Refining a minibinder against an archaeal ZPR1-type protein

The target, a zinc finger ZPR1-type domain-containing protein from Archaea (possibly one domain of it): MDSIKNQKCPFCLKNSATLSEDEKNIKEVGKVFILKLKCDACGINTQEVEIEGNKKPKVEFKVKNQNDLKKQIIKSSSAIIKIPELKISIKPTENSVGDITTVQEFIDNLIKYIQETNEISSNEYKKSEKLLDELDAAKENNGNITLIIEDKEGNSAIV

The starting binder, an 82-residue helical miniprotein: QNRGFQAFAIRVLAAFARKLRRRLRANAGASSLSDSEIKEEVLEEIKEEYGDKIEELYDVLEDLFEPAYERVVRRQRRRQRQ

The predicted pose of the binder on its target:
């Protein structure tokens, strides 16, 4: 990993930012570049990912068992993630960044997001409760969900 | 805080690094351009591609382009020497 510390942070303007680039070889994907910008003073931590090799604009992965939860999701800031069984489509926004998570981490984060939304809007409670149950089932009892990643630049994968 | 600014900044820096890697690789062994000249051409491509979107952020991002450039060059030299 190459990094340069003490750079001017574009968000808080203190000389506390670290710009780093990592290069990883991930089995079945090839070389992946990860560019990070982190500032310890203001807490900003953002990144982007690029897959150098096999550029697949659409990836489909079925979560069938506990071992599948350990698989890695590589997604760029341009990726759309869909779970058709749950009628979920997560489209990129201006705030989207690249990330590498496990399938379990992705599901955990989605559960947290839905739970936080329920605390704000009670009108969707029944719909959200069923959704949370199905996400919990996918983590606990080999639920039947499919992760689809659409990324027209081909910088996303599940391995 | 401006979340669009955060995501936009790293996206621009990633595009800059990507374009540099491509150009430095293509330029190896046959080039009339220095690494610094390639850097400037890539910066012009970034300005053209992102245009008005980068205008507000340019002064802030300008301080980060040189460190990003230095990292790409250092990594490329390491690969050529192995």

The site lay across the target's strands and neighboring loops. Binder helix 1 ran from target Phe11 and Asn95, over Leu35, to Glu50 and Glu52. Helix 3 ran from target Pro10 past Ile4 to the acidic Asp2, Glu21 and Glu23.

No binder here was made or assayed; all structures and binding effects were predicted. Each step applied replacements to the baseline, the best design up to that point.

Step 1. Arg11Lys + Ala17Lys + Arg75Gln probably made no difference to predicted binding. Binder Lys11 lost the arginine's hydrogen bond to target Ser77, and Gln75 gave up salt bridges to target Asp2 and Glu23, hydrogen bonding only to Glu21. Binder Lys17 gained a salt bridge to that same glutamate, perhaps offsetting the losses. The baseline stayed.

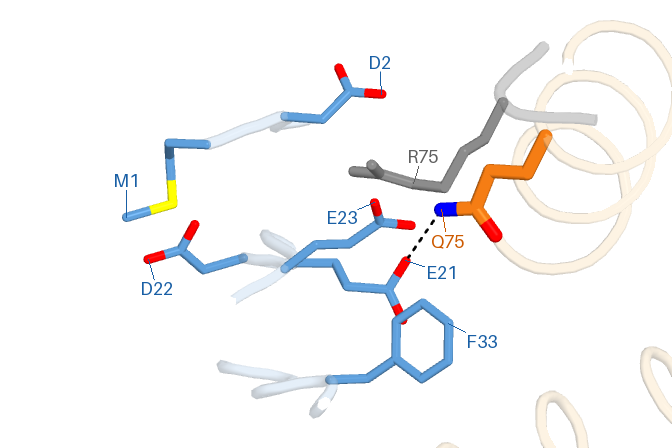
Arg75Gln near target Asp2, Glu21 and Glu23, with the old side chain gray, the new one orange and target residues blue. The close-ups each come from a single predicted structure, whose polar contacts are dashed; the text counts only contacts that most of the models share.

Step 2. The modelled interface after Phe5Gln was plausibly more stable, and this design became the baseline. Both side chains packed against target Phe11, so an aromatic partner appeared unnecessary there. Elsewhere, binder Arg79 gained a salt bridge to target Glu23, while binder Arg11 went from hydrogen bonding to packing with target Ser77. The local contacts did not explain the gain.

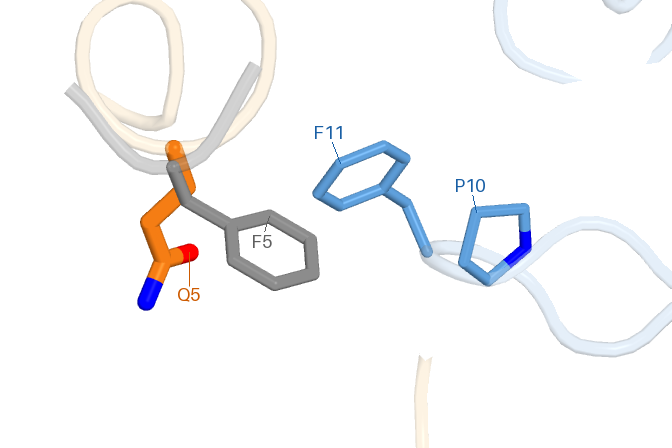
Phe5Gln beside target Pro10 and Phe11.

Step 3. Gln5Leu + Arg22Tyr + Val60Met was a predicted regression and was dropped. Binder Leu5 still lay against target Phe11, and Met60 reached both Pro10 and Phe11 in that loop. Binder Tyr22, being neutral, relieved a like-charge approach to target Lys55 but lost the salt bridge to Glu50. That loss may have outweighed the added packing.

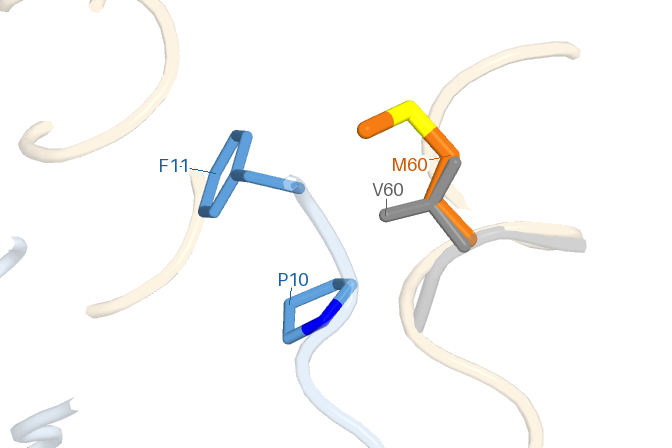
Val60Met beside target Pro10 and Phe11.

Step 4. Gln6Glu probably left computed binding unchanged and was not kept. Binder Glu6 packed on target Phe11 and Ile44, as the similarly shaped glutamine had, though no longer on Thr46. The position seemed to tolerate a negative charge without profiting from it.

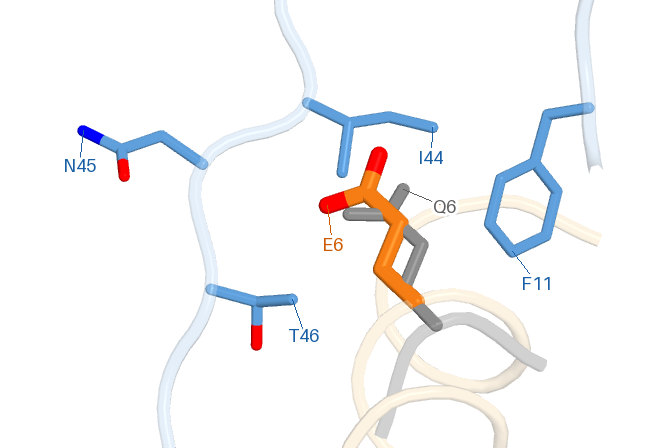
Gln6Glu among target Phe11, Ile44 and Thr46.

Step 5. The interface after Leu13Ile + Arg79Asp was predicted to be less stable, so the baseline stood. Binder Ile13 settled on target Leu35, which the leucine had only grazed. Reversing the charge at binder position 79 made target Lys31 a salt-bridge partner but put a like charge beside Glu23. Binder Arg75 also lost its hydrogen bond to the target's Glu21 backbone. An acid may have fitted poorly on this largely acidic patch.

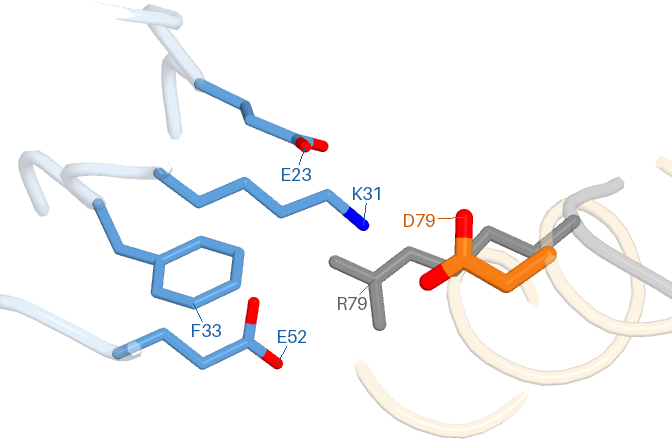
Arg79Asp near target Glu23 and Lys31.

Step 6. Gly4Ala + Gln6Glu + Leu57Met was a predicted improvement, and all three were carried forward. Binder Ala4 kept the backbone hydrogen bond to target Asn95 and added packing on Glu94; alanine also favors a helix more than glycine does. Binder Met57 reached target Phe11, where leucine had made no lasting contact. Since Gln6Glu alone had been neutral, the gain likely involved one or both of the other replacements.

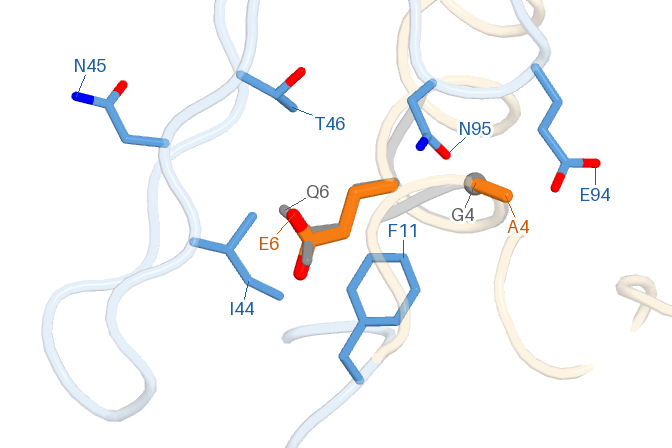
Gln6Glu and Gly4Ala with target Phe11, Ile44, Glu94 and Asn95.

Step 7. Arg18Lys probably had no effect on predicted binding, and arginine stayed. Binder Lys18 preserved the packing on target Glu50 and added a salt bridge to Glu153, to no evident benefit. Either long, flexible cation seemed to suit these acidic neighbors.

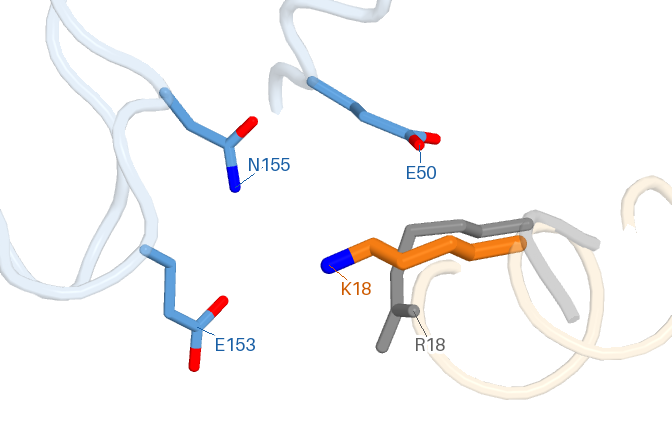
Arg18Lys near target Glu50 and Glu153.

Step 8. The modelled interface after Gln5Val + Ala14Met + Arg21Ala was much less stable, and the set was discarded. Binder Ala21 lost the arginine's salt bridges to target Glu21 and Glu50 and its packing on Phe33, while Val5 lost touch with target Phe11. Binder Met14 spread beyond target Glu48 to Leu35, Val49 and Glu50. Losing Arg21 was a plausible cause, although crowding at position 14 could also have contributed.

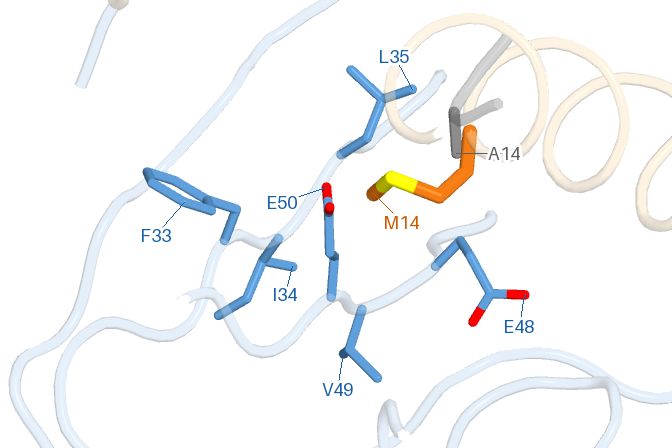
Ala14Met against target Leu35, Glu48, Val49 and Glu50.

Step 9. Ala4Glu + Ala7Gly + Ala14Leu was a large predicted regression and was rejected. The three binder alanines had rested on target Glu94, Asn95 and Glu48, but the variant could not be placed reliably, so its contacts were unknown. An acid near target Glu94, a helix-loosening glycine and extra bulk against the strands were all possible causes.

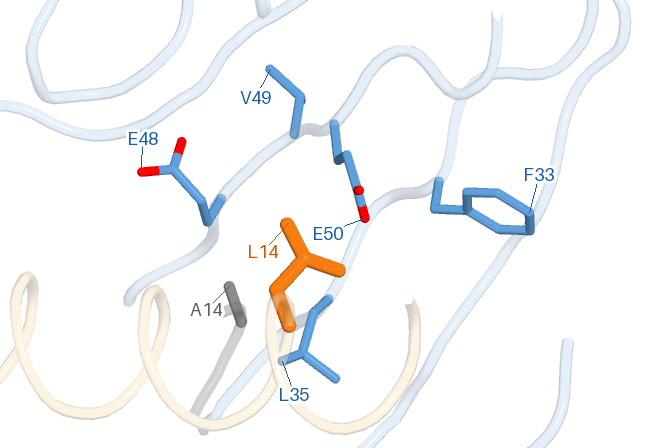
Ala14Leu with target Leu35, Glu48 and Glu50.

Step 10. Arg18Asp + Leu64Met + Arg75Ile probably impaired predicted binding, leaving the baseline in place. Binder Asp18 paired with target Lys55 but brought a negative charge close to Glu50. Binder Met64 exchanged target Leu37 for Leu19, and Ile75 merely touched target Asp2, forfeiting salt bridges to Asp2, Glu21 and Glu23. Binder Arg11 also lost its hold on the target's Ser77, Glu94 and Ser96. Poorer charge matching was one likely contributor.

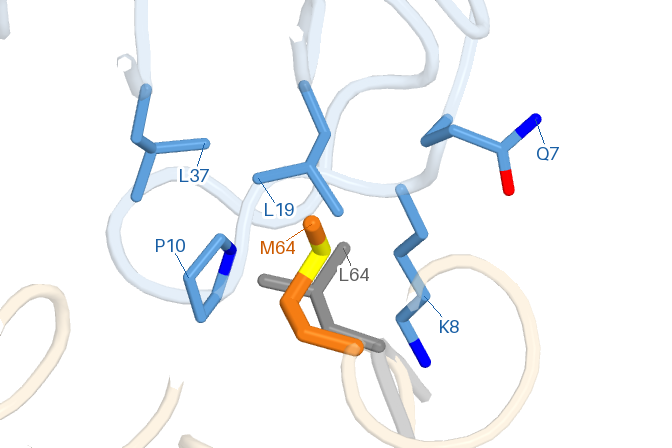
Leu64Met among target Pro10, Leu19 and Leu37.

Step 11. The interface after Glu6Ser + Ala14Leu + Leu64Phe was computed to be far less stable, and none was kept. Binder Ser6 no longer reached target Ile44, Leu14 moved from target Glu48 to Leu35 and Glu50, and Phe64 added target Gln7 and Lys8. The binder shifted, and its Ala4 and Ala7 lost contact with target Asn95. The larger side chains may have gained neighbors at the cost of the overall fit.

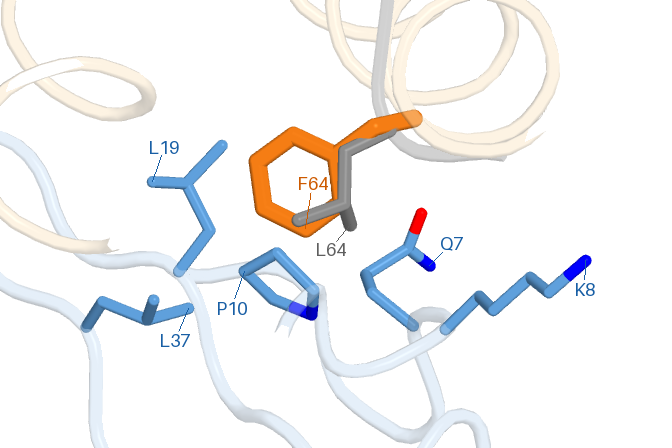
Leu64Phe among target Gln7, Lys8, Pro10 and Leu37.

Step 12. Gln5Glu + Lys53Arg + Val60Glu gave no predicted change from the baseline, which was retained. Binder Glu5 stayed on target Phe11, and position 53 remained out of steady contact. Binder Glu60 kept target Pro10 but lost Phe11, while binder Leu61 joined in on Pro10. This edge of the interface appeared tolerant of polar side chains.

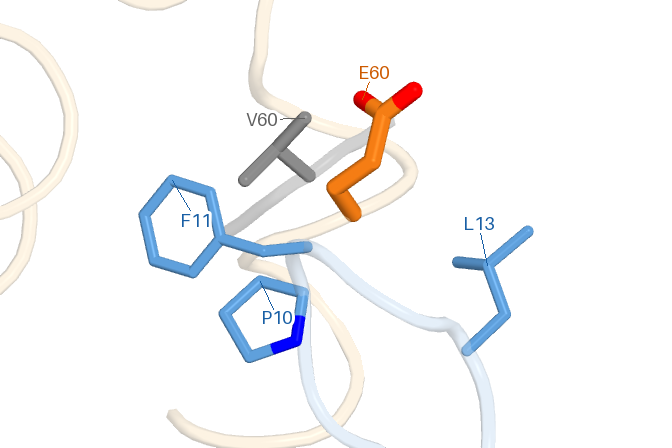
Val60Glu beside target Pro10 and Phe11.

Step 13. Arg18Tyr probably weakened predicted binding greatly and was dropped. Binder Tyr18 extended its packing from target Glu50 to Glu52 and Lys55. Farther along helix 1, however, Ala4 and Ala7 lost target Asn95, and Arg11 left target Ser77 and paired with Glu48. As lysine had been tolerated, the ring's rigid bulk or lack of charge may have unseated the helix.

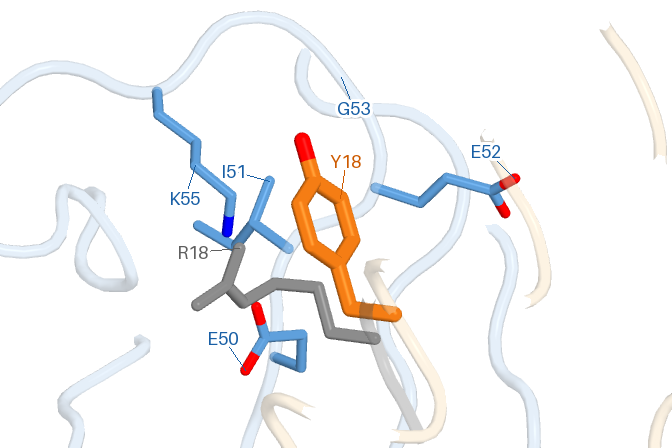
Arg18Tyr near target Glu50, Glu52 and Lys55.

Step 14. The modelled interface after Ala9Leu was plausibly as stable as before, so alanine remained. Binder Leu9 touched target Pro10 and Leu37 as well as the original partner, Phe11. There was apparently room for a larger hydrophobic group, but filling it brought no clear reward.

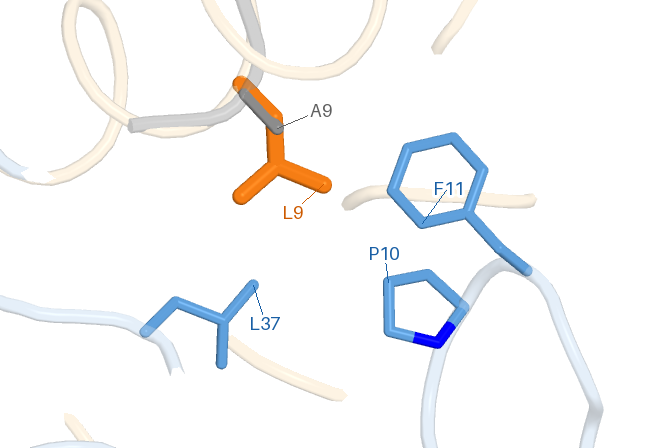
Ala9Leu among target Pro10, Phe11 and Leu37.

Step 15. Ala7Met + Arg71Ala fell far below the baseline in predicted binding and was discarded. Binder Met7 packed on target Ser77 instead of Asn95, and binder Ala4 and Arg11 lost their hydrogen bonds to the target's Glu94–Ser96 loop. Binder Ala71 scarcely reached target Asp2, whereas arginine had covered Asp2, Ile4 and Glu21 and formed a salt bridge with the last. Both helices lost contacts, so neither replacement could be singled out.

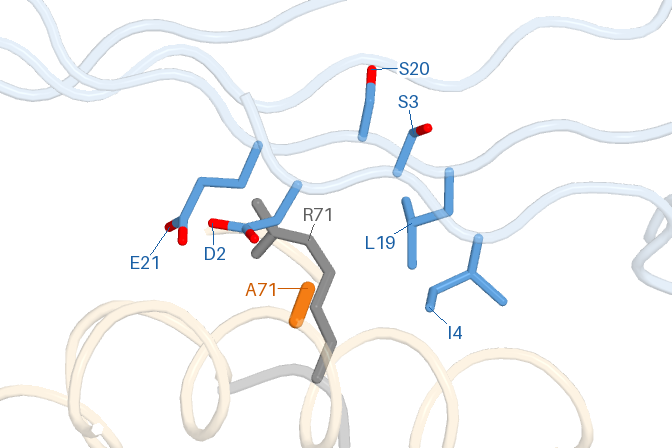
Arg71Ala near target Asp2, Ile4 and Glu21.

Step 16. Asp63Ser + Arg71Met probably improved predicted binding by a large margin, and the pair entered the baseline. Binder Ser63 traded a salt bridge with target Lys8 for a hydrogen bond to its backbone. Binder Met71 gave up the arginine's polar bonds but kept its packing and extended it to target Leu19 and Ser20. Elsewhere, binder Arg21 gained a salt bridge to target Glu52, and Met57 left target Phe11. A long nonpolar chain may have suited the surface around target Ile4 and Leu19, although neither replacement was tried alone.

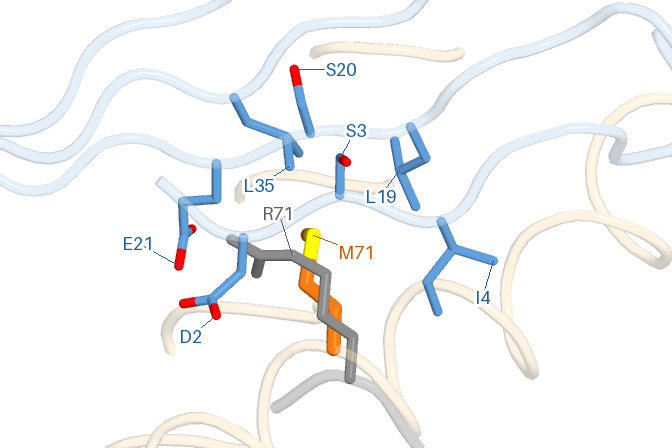
Arg71Met against target Asp2, Ile4, Leu19, Ser20 and Glu21.

Step 17. The interface after Val60Lys was predicted to be about as stable as before, and valine stayed. Like the earlier glutamate, binder Lys60 held target Pro10 and let go of Phe11, which binder Ala9 and Met57 now touched. Charge of either sign seemed acceptable here.

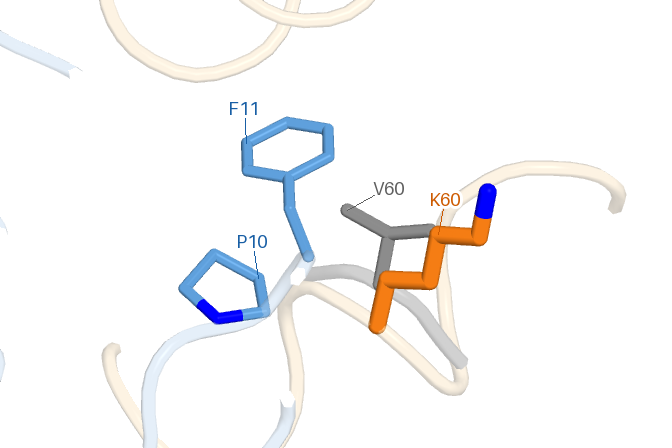
Val60Lys beside target Pro10 and Phe11.

Step 18. Arg3Ile brought no predicted change from the baseline and was not adopted. Binder Ile3 packed on target Asn95, which arginine had only brushed, while binder Arg21 lost its salt bridge to target Glu52. The extra contact at the tip of helix 1 seemed to matter little.

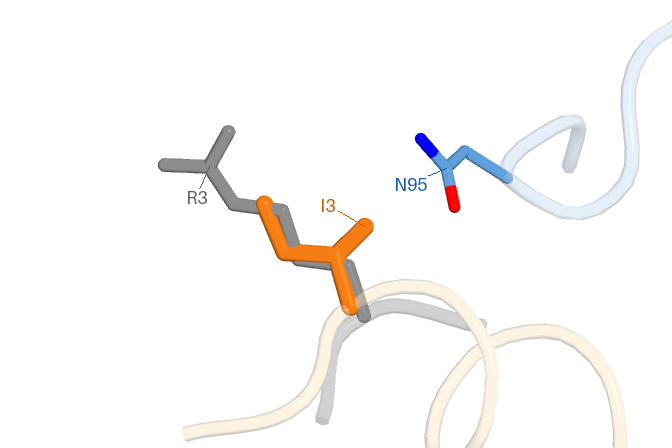
Arg3Ile beside target Asn95.

The best design came from step 16 and carried Gly4Ala + Phe5Gln + Gln6Glu + Leu57Met + Asp63Ser + Arg71Met. It was predicted to bind far better than the start, with a confidently modelled interface.

Its sequence: QNRAQEAFAIRVLAAFARKLRRRLRANAGASSLSDSEIKEEVLEEIKEEYGDKIEEMYDVLESLFEPAYEMVVRRQRRRQRQ

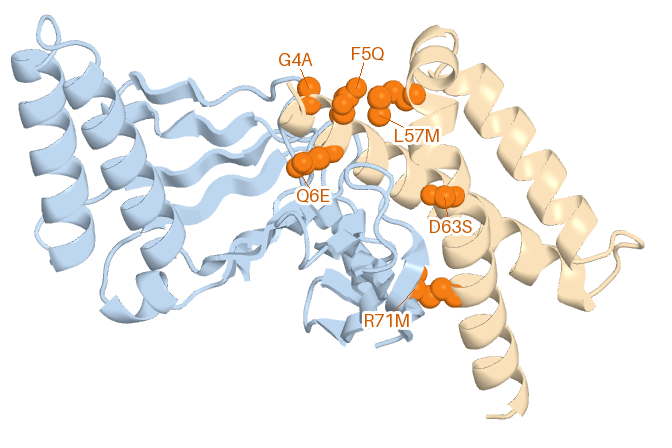
The final complex, with the target pale blue, the binder pale orange and side chains that differ from the start as orange spheres.

On helix 1, the predictions favored small binder residues at positions 4 and 7 against the target's Glu94–Ser96 loop, with Arg11 hydrogen bonding to that loop's backbone. Binder Ile10, never varied, packed on the strands around target Leu35, alongside a small Ala14. Glutamine was preferred to phenylalanine at binder position 5, and a flexible cation suited position 18. Binder Arg21, Arg22 and Arg25 supplied positive charge for target Glu21, Glu50 and Glu52.

On helix 3, they favored binder Ser63 at the target's Lys8 backbone together with Met71 over target Ile4 and Leu19. Binder Leu64 covered target Pro10 and Leu37, and Arg75, Arg78 and Arg79 met the acidic patch around target Asp2 and Glu23. Binder positions 3, 9 and 60 allowed some variety.

The clearest replacement to avoid was tyrosine at binder position 18. Designs that enlarged position 7 or 14, cut position 21 or 71 to alanine, or put an acid at 18 or 79 also fared worse, though always with other replacements present. Overall, the predictions favored keeping helix 1 seated against target Asn95 and matching the target's acidic patches over simply adding contacts.